Changing a minibinder against a Klebsiella lipoprotein

The target is a membrane lipoprotein lipid attachment site-containing protein from Klebsiella. Its site is a patch of strands and loops where tyrosine and proline rings lie among small polar side chains and backbone groups. The chemical problem is to cover those rings while replacing the hydrogen bonds that nearby polar groups would otherwise make with water.

Target sequence: MKKLFVLILSVLALSACKGEPSLSVKQGMYCTDYKTSRVDTTDGYSLDDASNDKVTYKNDQGFTVVIERYTNSKGTYSGVITTPSNVTKVECGPTPY

Starting 63-residue minibinder: SLDDVDELIIRPKNGVFRFFVVDKEGNEREISKEEGVRIFREIIREQRKNGPSKRVIHEPEEQ

Predicted complex (target, then binder):
């Protein structure tokens, strides 16, 4: 528990140093799954929820994409894609169009 | 066709996206935005038909 507490404090400190999120909820995104090289976009998804830290999109197939609204240490937006059959960690960036 | 493209690299710099392709030998060359967007869309299309086969890498903006 102490290691998790230290990690949580570090993340909170970084978030407290930032003002508005760098990622707009209207920004089209593409997300890459490292394990499979799969690339998905938010094209055709609808905004489901948003906070200062995360934005959630859903489509009509029951897929959910959650994207962190601040960049990670690599300069990408960390995300998670949830389908009826799996949950996959992804890294996301603005679509180039 | 994507036969000679193994990876597409998208590098933001000064608010502009620069696009690069990497062949199977690992040689990297810069391409135009129009060609980069075309290749990106074709990678998505091919993935839908045949499953994932190419990597798209978004590099962080250099300071």

All structures and effects here come from computation, and none from experiment. Every change is made in the binder, on the running best, which at first is a starting design with no reliably modelled position on the target.

Round 1. Phe40Ile/Ile57Leu replaces a ring in the binder's helix and reshapes a side chain in its fourth strand, neither of which has contacts that can be assigned yet. The variant is a poorer predicted binder and is dropped. Its placement is still uncertain, so the structure offers no explanation.

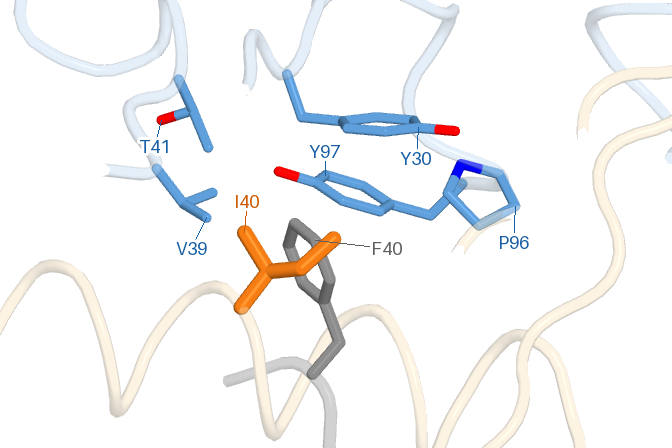
Phe40Ile near target Tyr30, Val39, Thr41, Pro96 and Tyr97, with the old side chain gray, the new one orange and target residues blue. The close-ups each come from a single predicted structure, whose polar contacts are dashed; the discussion ignores those that don't recur across predictions.

Round 2. Gln47Glu/Arg55Ser adds a negative charge to the helix and removes a positive one from the fourth strand, again without known partners. Predicted affinity falls, and the starting design stays. No dependable arrangement emerges, and the two effects cannot be separated.

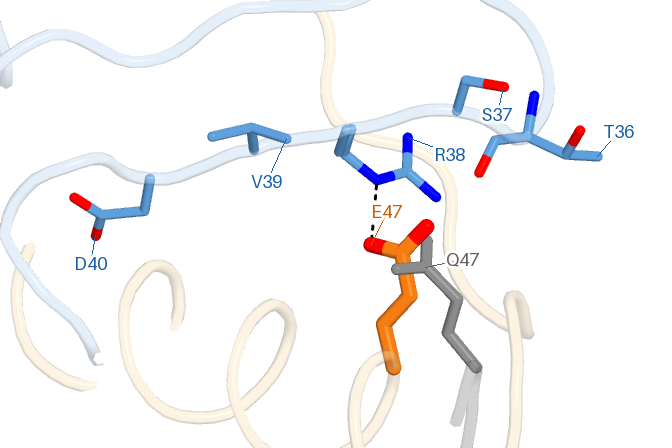
Gln47Glu with target residues Thr36 to Asp40.

Round 3. Phe17Arg exchanges an aromatic ring in the second strand, of unknown contacts, for a long, charged hydrogen-bond donor. This is predicted to strengthen binding greatly, and the variant becomes the running best. The binder now takes a defined position, with Arg17 resting against target Pro96 and hydrogen-bonding to the backbone of Pro94, Thr95 and Pro96. Proline-rich stretches offer carbonyl oxygens but few donors, so arginine probably anchors this tail in a way phenylalanine cannot.

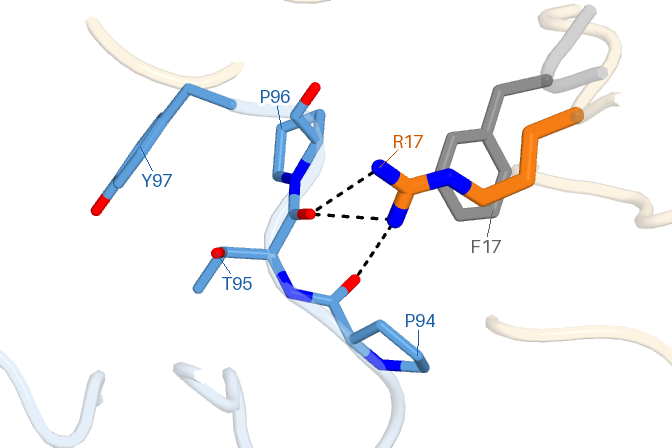
Phe17Arg with target Pro94, Thr95, Pro96 and Tyr97.

Round 4. Arg55Glu reverses the charge of a fourth-strand residue that lies against target Ser37. The variant is predicted to bind much worse and is discarded. Glu55 only grazes Ser37, and the binder shifts, losing the backbone hydrogen bond from its Val56 to target Thr32 and the contact of its His58 with target Thr76. A carboxylate here may unsettle the strand's alignment.

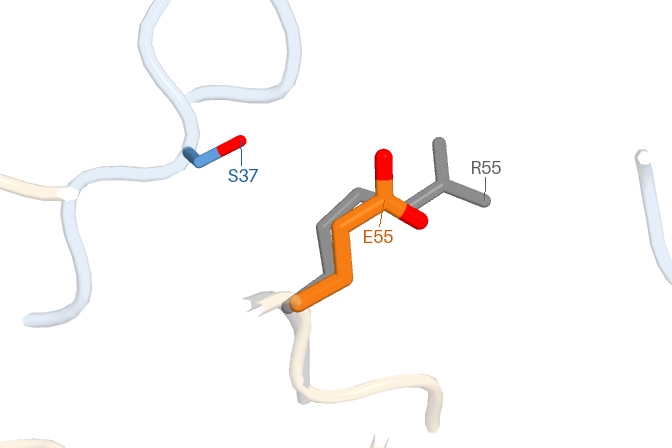
Arg55Glu beside target Ser37, with the old binder overlaid on the new pose.

Round 5. Phe40His alters a helix residue nestled among target Tyr30, Thr41, Pro96 and Tyr97. Predicted affinity falls sharply, so Phe40 stays. The variant can no longer be placed reliably. A smaller, more polar ring probably fills this largely hydrophobic spot less well and costs more to strip of water.

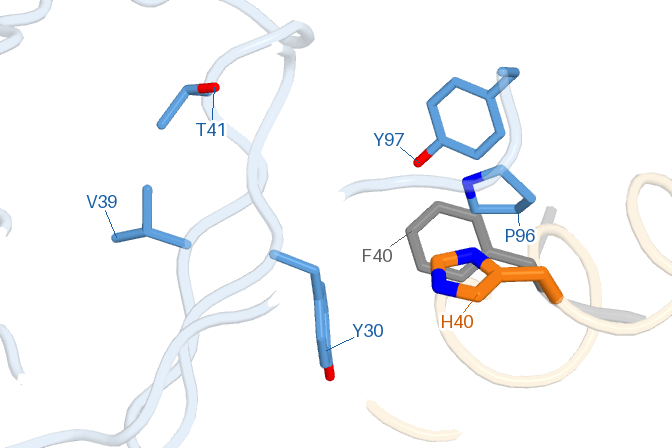
Phe40His among target Tyr30, Val39, Thr41, Pro96 and Tyr97.

Round 6. Gln47Glu returns alone, at a helix position that now touches target Arg38 and Val39 and hydrogen-bonds to the Val39 backbone. It is a far poorer predicted binder and is set aside. The model loses its defined arrangement. Glutamate has nearly the same shape but lacks the amide donor, which suggests that the backbone hydrogen bond matters more than any attraction to Arg38.

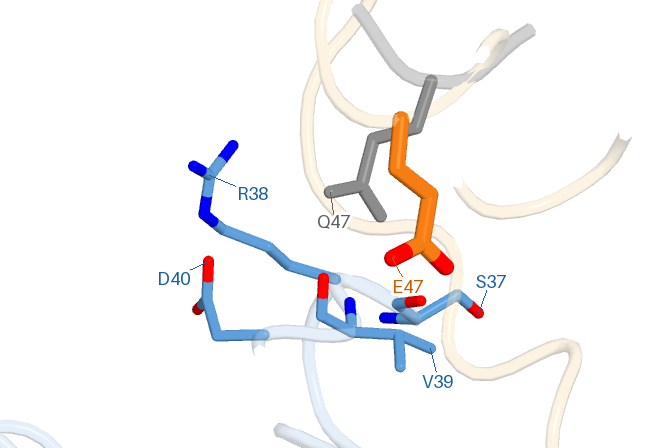
Gln47Glu near target Ser37 to Asp40, with the variant overlaid on the earlier pose.

Round 7. Ile44Pro changes a helix residue with no consistent target contact. The change is predicted to weaken binding severely and is not kept. Placement becomes uncertain again. Proline lacks the backbone NH that a helix needs, so it likely distorts the segment between binder Phe40 and Gln47.

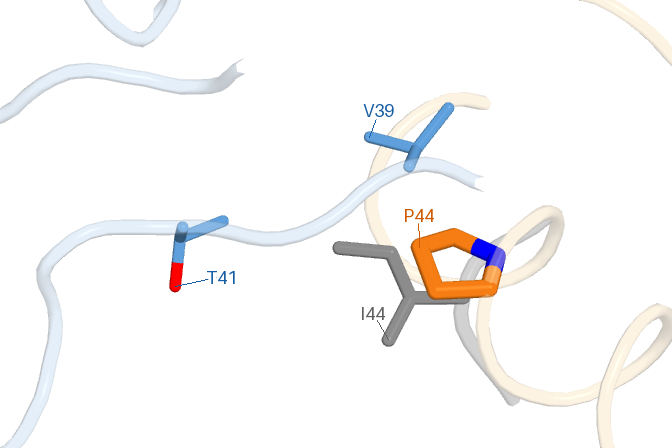
Ile44Pro near target Val39 and Thr41.

Round 8. Ile10Val removes one carbon from a first-strand side chain that touches target Tyr30 and Pro96. This design is predicted to bind worse, and Ile10 is retained. Valine no longer reaches Pro96 and just brushes Tyr30, while binder His58 loses target Thr76. The shorter side chain probably leaves a gap beside the rings.

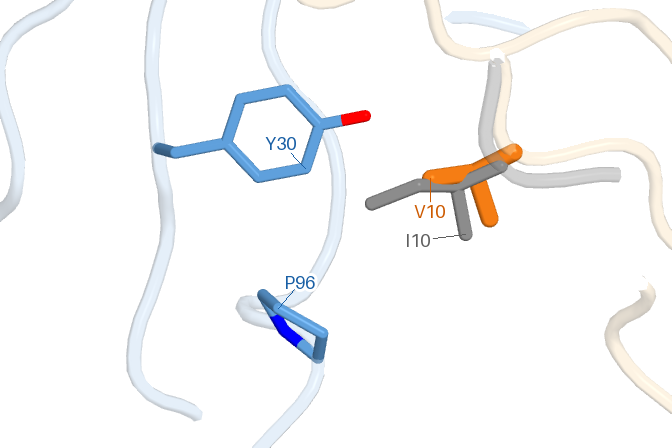
Ile10Val with target Tyr30 and Pro96.

Round 9. Val37Trp greatly enlarges a helix residue in contact with target Pro96 and Tyr97. Predicted affinity falls steeply, leaving the running best as it was. Trp37 meets Tyr30 and Pro96, and the binder moves. Its Arg48 gains a salt bridge to target Asp40, but its Ile10 leaves Tyr30 and its Arg17 loses the hydrogen bonds to Pro94 and Thr95. The bulky indole seems to displace contacts worth more than those it creates.

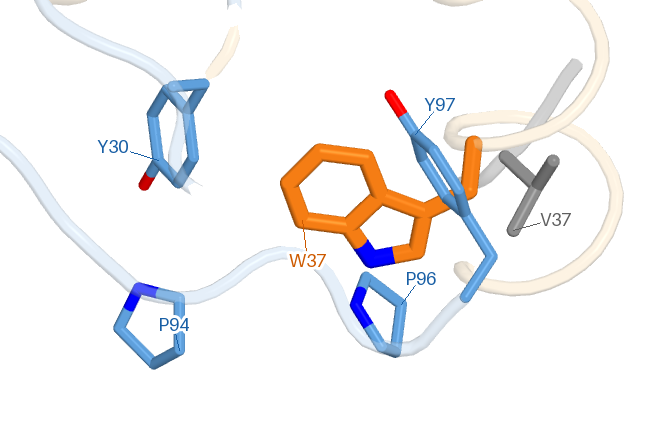
Val37Trp with target Tyr30, Pro94, Pro96 and Tyr97.

Round 10. Arg55Gln puts a neutral amide in place of the arginine lying against target Ser37. Predicted affinity is about the same, and Arg55 stays. Gln55 keeps that contact and adds hydrogen bonds to Ser37 and the target's Tyr34 backbone, perhaps merely replacing bonds to water. Together with round 4, this suggests that a positive charge is optional here while a negative one is unwelcome.

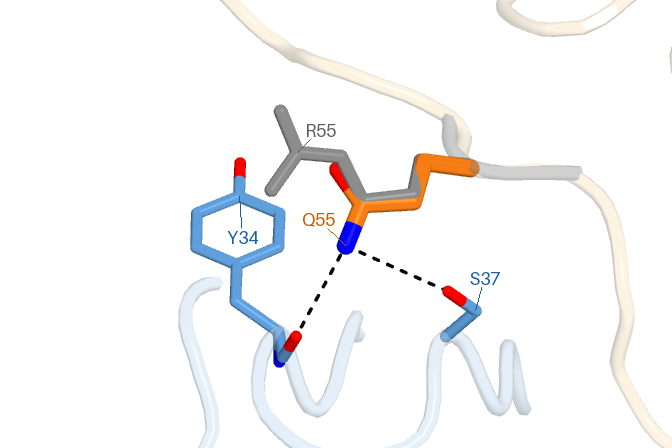
Arg55Gln with target Tyr34 and Ser37.

Round 11. Pro60Gln replaces a fourth-strand proline that touches target Lys74. The result is a better predicted binder and becomes the running best. Gln60 has no lasting contact of its own, but the binder resettles. Its Ile44 gains target Asp40 and Thr41, and its Arg48 comes against Asp40, while its Ile10 leaves Tyr30 and its Pro52 leaves Ser37 and Arg38. Removing proline's backbone constraint may let the strand sit more comfortably.

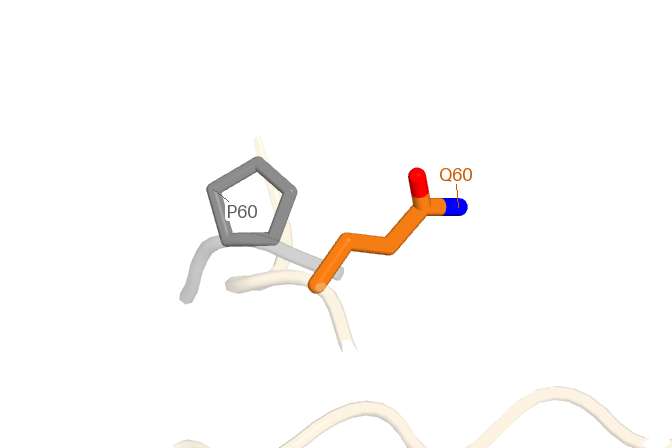
Pro60Gln, with the old binder overlaid on the new pose and no target residue close enough to draw.

Round 12. Glu25Lys/Val56Ile reverses the charge of a loop residue with no regular target contact and enlarges a fourth-strand valine that skims target Ser37. The pair is predicted to weaken binding greatly and is dropped. Lys25 finds no partner, Ile56 reaches target Val39, and binder Pro52 regains target Arg38. These added contacts do not explain the loss.

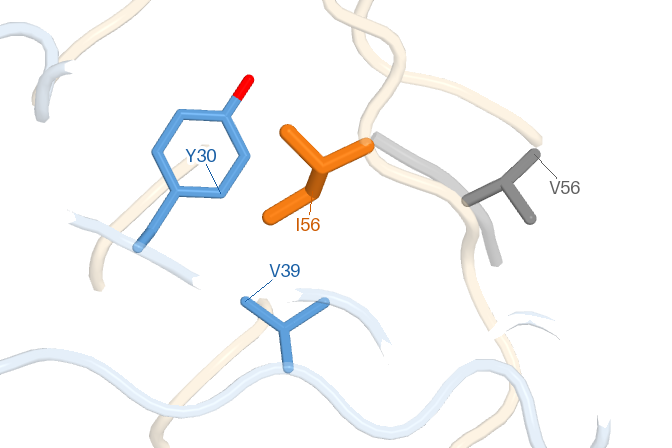
Val56Ile near target Tyr30 and Val39, with the old binder overlaid on the new pose.

Round 13. Arg45Lys/Val56Ile pairs the same enlargement beside target Ser37 with a conservative swap at a helix position that has no stable target contact. This variant is predicted to bind far worse and is not carried forward. Lys45 stays unengaged and Ile56 meets target Tyr30 and Val39. Binder Pro52 settles against target Thr36 to Arg38, while binder Ile44 and Arg48 leave Asp40, and Arg48 loses its hydrogen bond to the Thr41 backbone. Suspicion falls on the change shared with round 12.

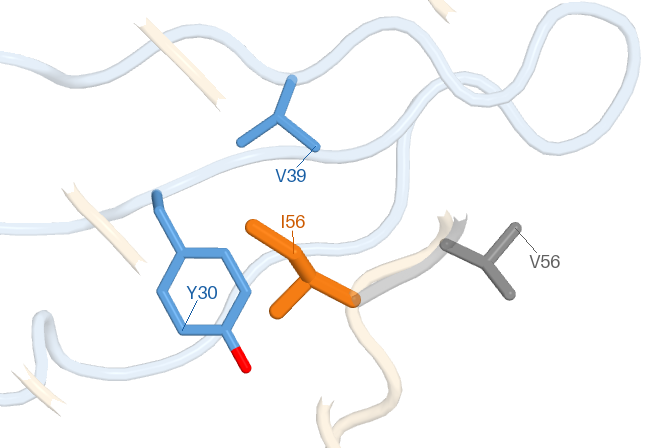
Val56Ile beside target Tyr30 and Val39, with the old binder overlaid on the new pose.

Round 14. Val56Ile now appears alone, replacing the valine that lightly touches target Ser37. Predicted affinity falls a long way, so Val56 stays. Ile56 again meets target Tyr30 and Val39, and the binder shifts, its Ile10 and Pro52 gaining contacts as its Ile44 and Arg48 lose them. This change is enough to account for the previous two losses. The extra carbon may crowd the strand against the target, though the contacts alone do not establish that.

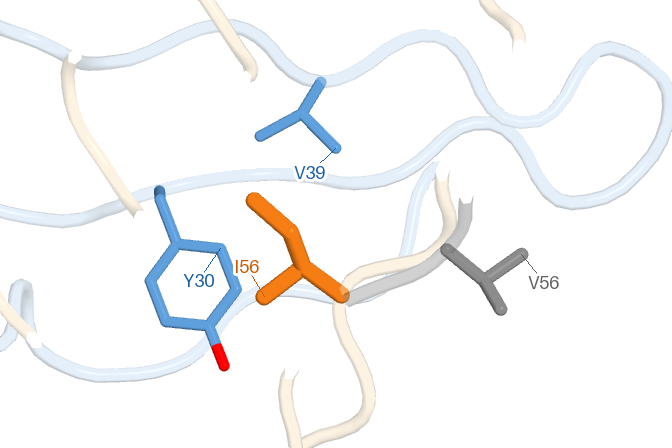
Val56Ile with target Tyr30 and Val39, the old binder overlaid on the new pose.

Round 15. Phe40Trp/Arg48Thr changes two helix residues. Phe40 sits among target Tyr30, Thr41, Pro96 and Tyr97, while Arg48 forms a salt bridge with target Asp40 and hydrogen bonds to Thr41 and the Asp43 backbone. The variant is a much poorer predicted binder and is discarded. It has no dependable placement. Tryptophan may be too large, and threonine lacks arginine's reach and charge, so either could be responsible.

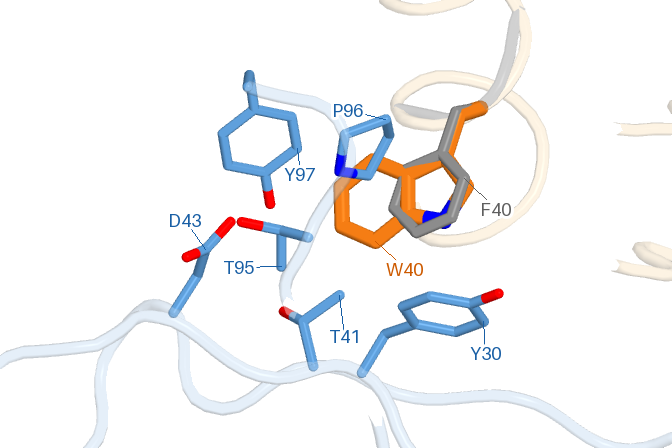
Phe40Trp near target Tyr30, Thr41, Asp43 and Thr95 to Tyr97, with the variant overlaid on the earlier pose.

Round 16. Val37Ile/Phe40Met alters two helix residues that share target Pro96 and Tyr97, with Phe40 also touching Tyr30 and Thr41. The combination is predicted to weaken binding markedly and is not kept. Ile37 retains valine's partners, but Met40 holds only Tyr30 and Pro96. A flexible chain probably covers less than the flat ring, although crowding by Ile37 cannot be excluded.

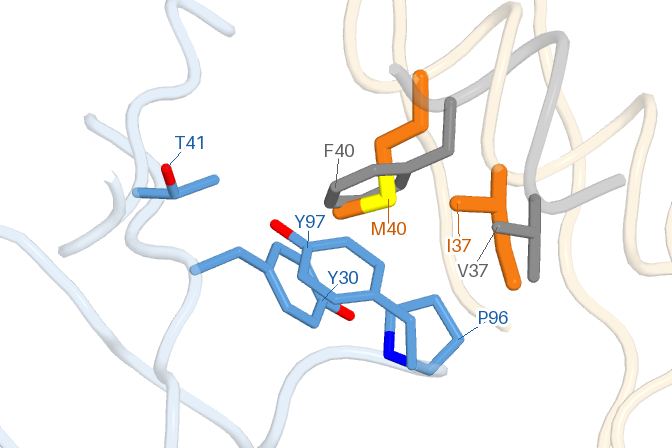
Val37Ile/Phe40Met with target Tyr30, Thr41, Pro96 and Tyr97.

Round 17. Glu25Lys is tried alone, in the loop that makes no sustained target contact. Predicted binding is essentially unchanged, and Glu25 remains. Lys25 is equally unengaged, which supports Val56Ile as the cause of the loss in round 12.

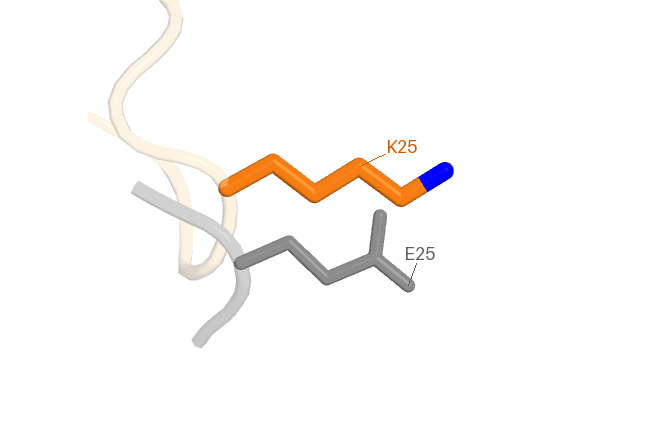
Glu25Lys, with no target residue close enough to draw.

Round 18. Asp6Lys/Pro12Val reverses a charge and replaces a proline in the first strand, where neither residue consistently touches the target. Predicted affinity rises, and the variant becomes the running best. The new side chains make no steady contacts either, but the binder shifts. Its Ile10 regains target Tyr30 and its Pro52 regains Ser37 and Arg38, while its Arg17 loses the bond to Pro94, its Val37 leaves Tyr97 and its Ile44 leaves Asp40. The benefit seems indirect, perhaps from valine's preference for strands or from altered charge, and neither change can be credited alone.

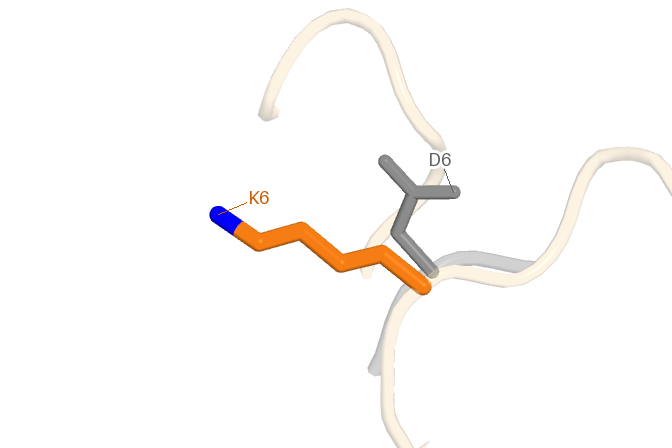
Asp6Lys, with the old binder overlaid on the new pose and no target residue close enough to draw.

The overall best carries Asp6Lys/Pro12Val/Phe17Arg/Pro60Gln. It is a far better predicted binder than the start, with a confidently modelled interface.

Final sequence: SLDDVKELIIRVKNGVRRFFVVDKEGNEREISKEEGVRIFREIIREQRKNGPSKRVIHEQEEQ

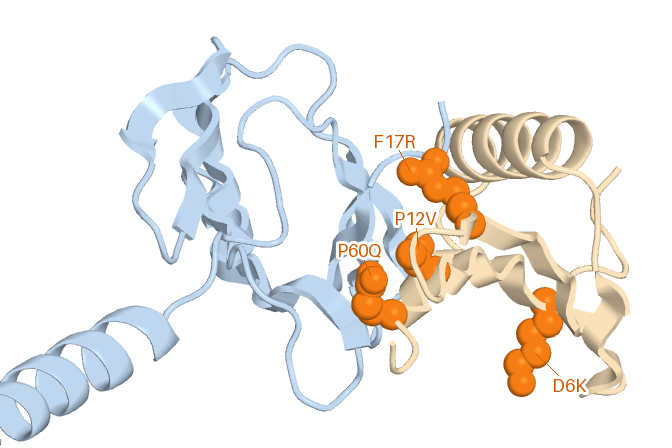
The final complex, with the target pale blue, the binder pale orange and side chains that differ from the start as orange spheres.

The predictions favor a closely fitted hydrophobic cluster over target Tyr30, Pro96 and Tyr97. Phenylalanine at binder position 40 spans these rings, supported at Pro96 by Ile10, Phe19 and a compact Val37, and at Tyr97 by Arg41. They also favor side chains that can donate hydrogen bonds to target backbone, with arginine at 17 for Thr95 and Pro96 and glutamine at 47 for Val39.

The binder's fourth strand supplies further backbone hydrogen bonds, from Val56 to target Thr32, from Ile57 and His58 to Tyr30, and in the final model from Gln60 to Gly75. Here the predictions prefer valine at 56, arginine or glutamine at 55, and glutamine over proline at 60. They disfavor glutamate at 47 or 55, histidine at 40, shortening at 10, extra bulk at 37 or 56, and proline at helix position 44. Added contacts help only when they suit the fit of the whole binder, as far as these models show.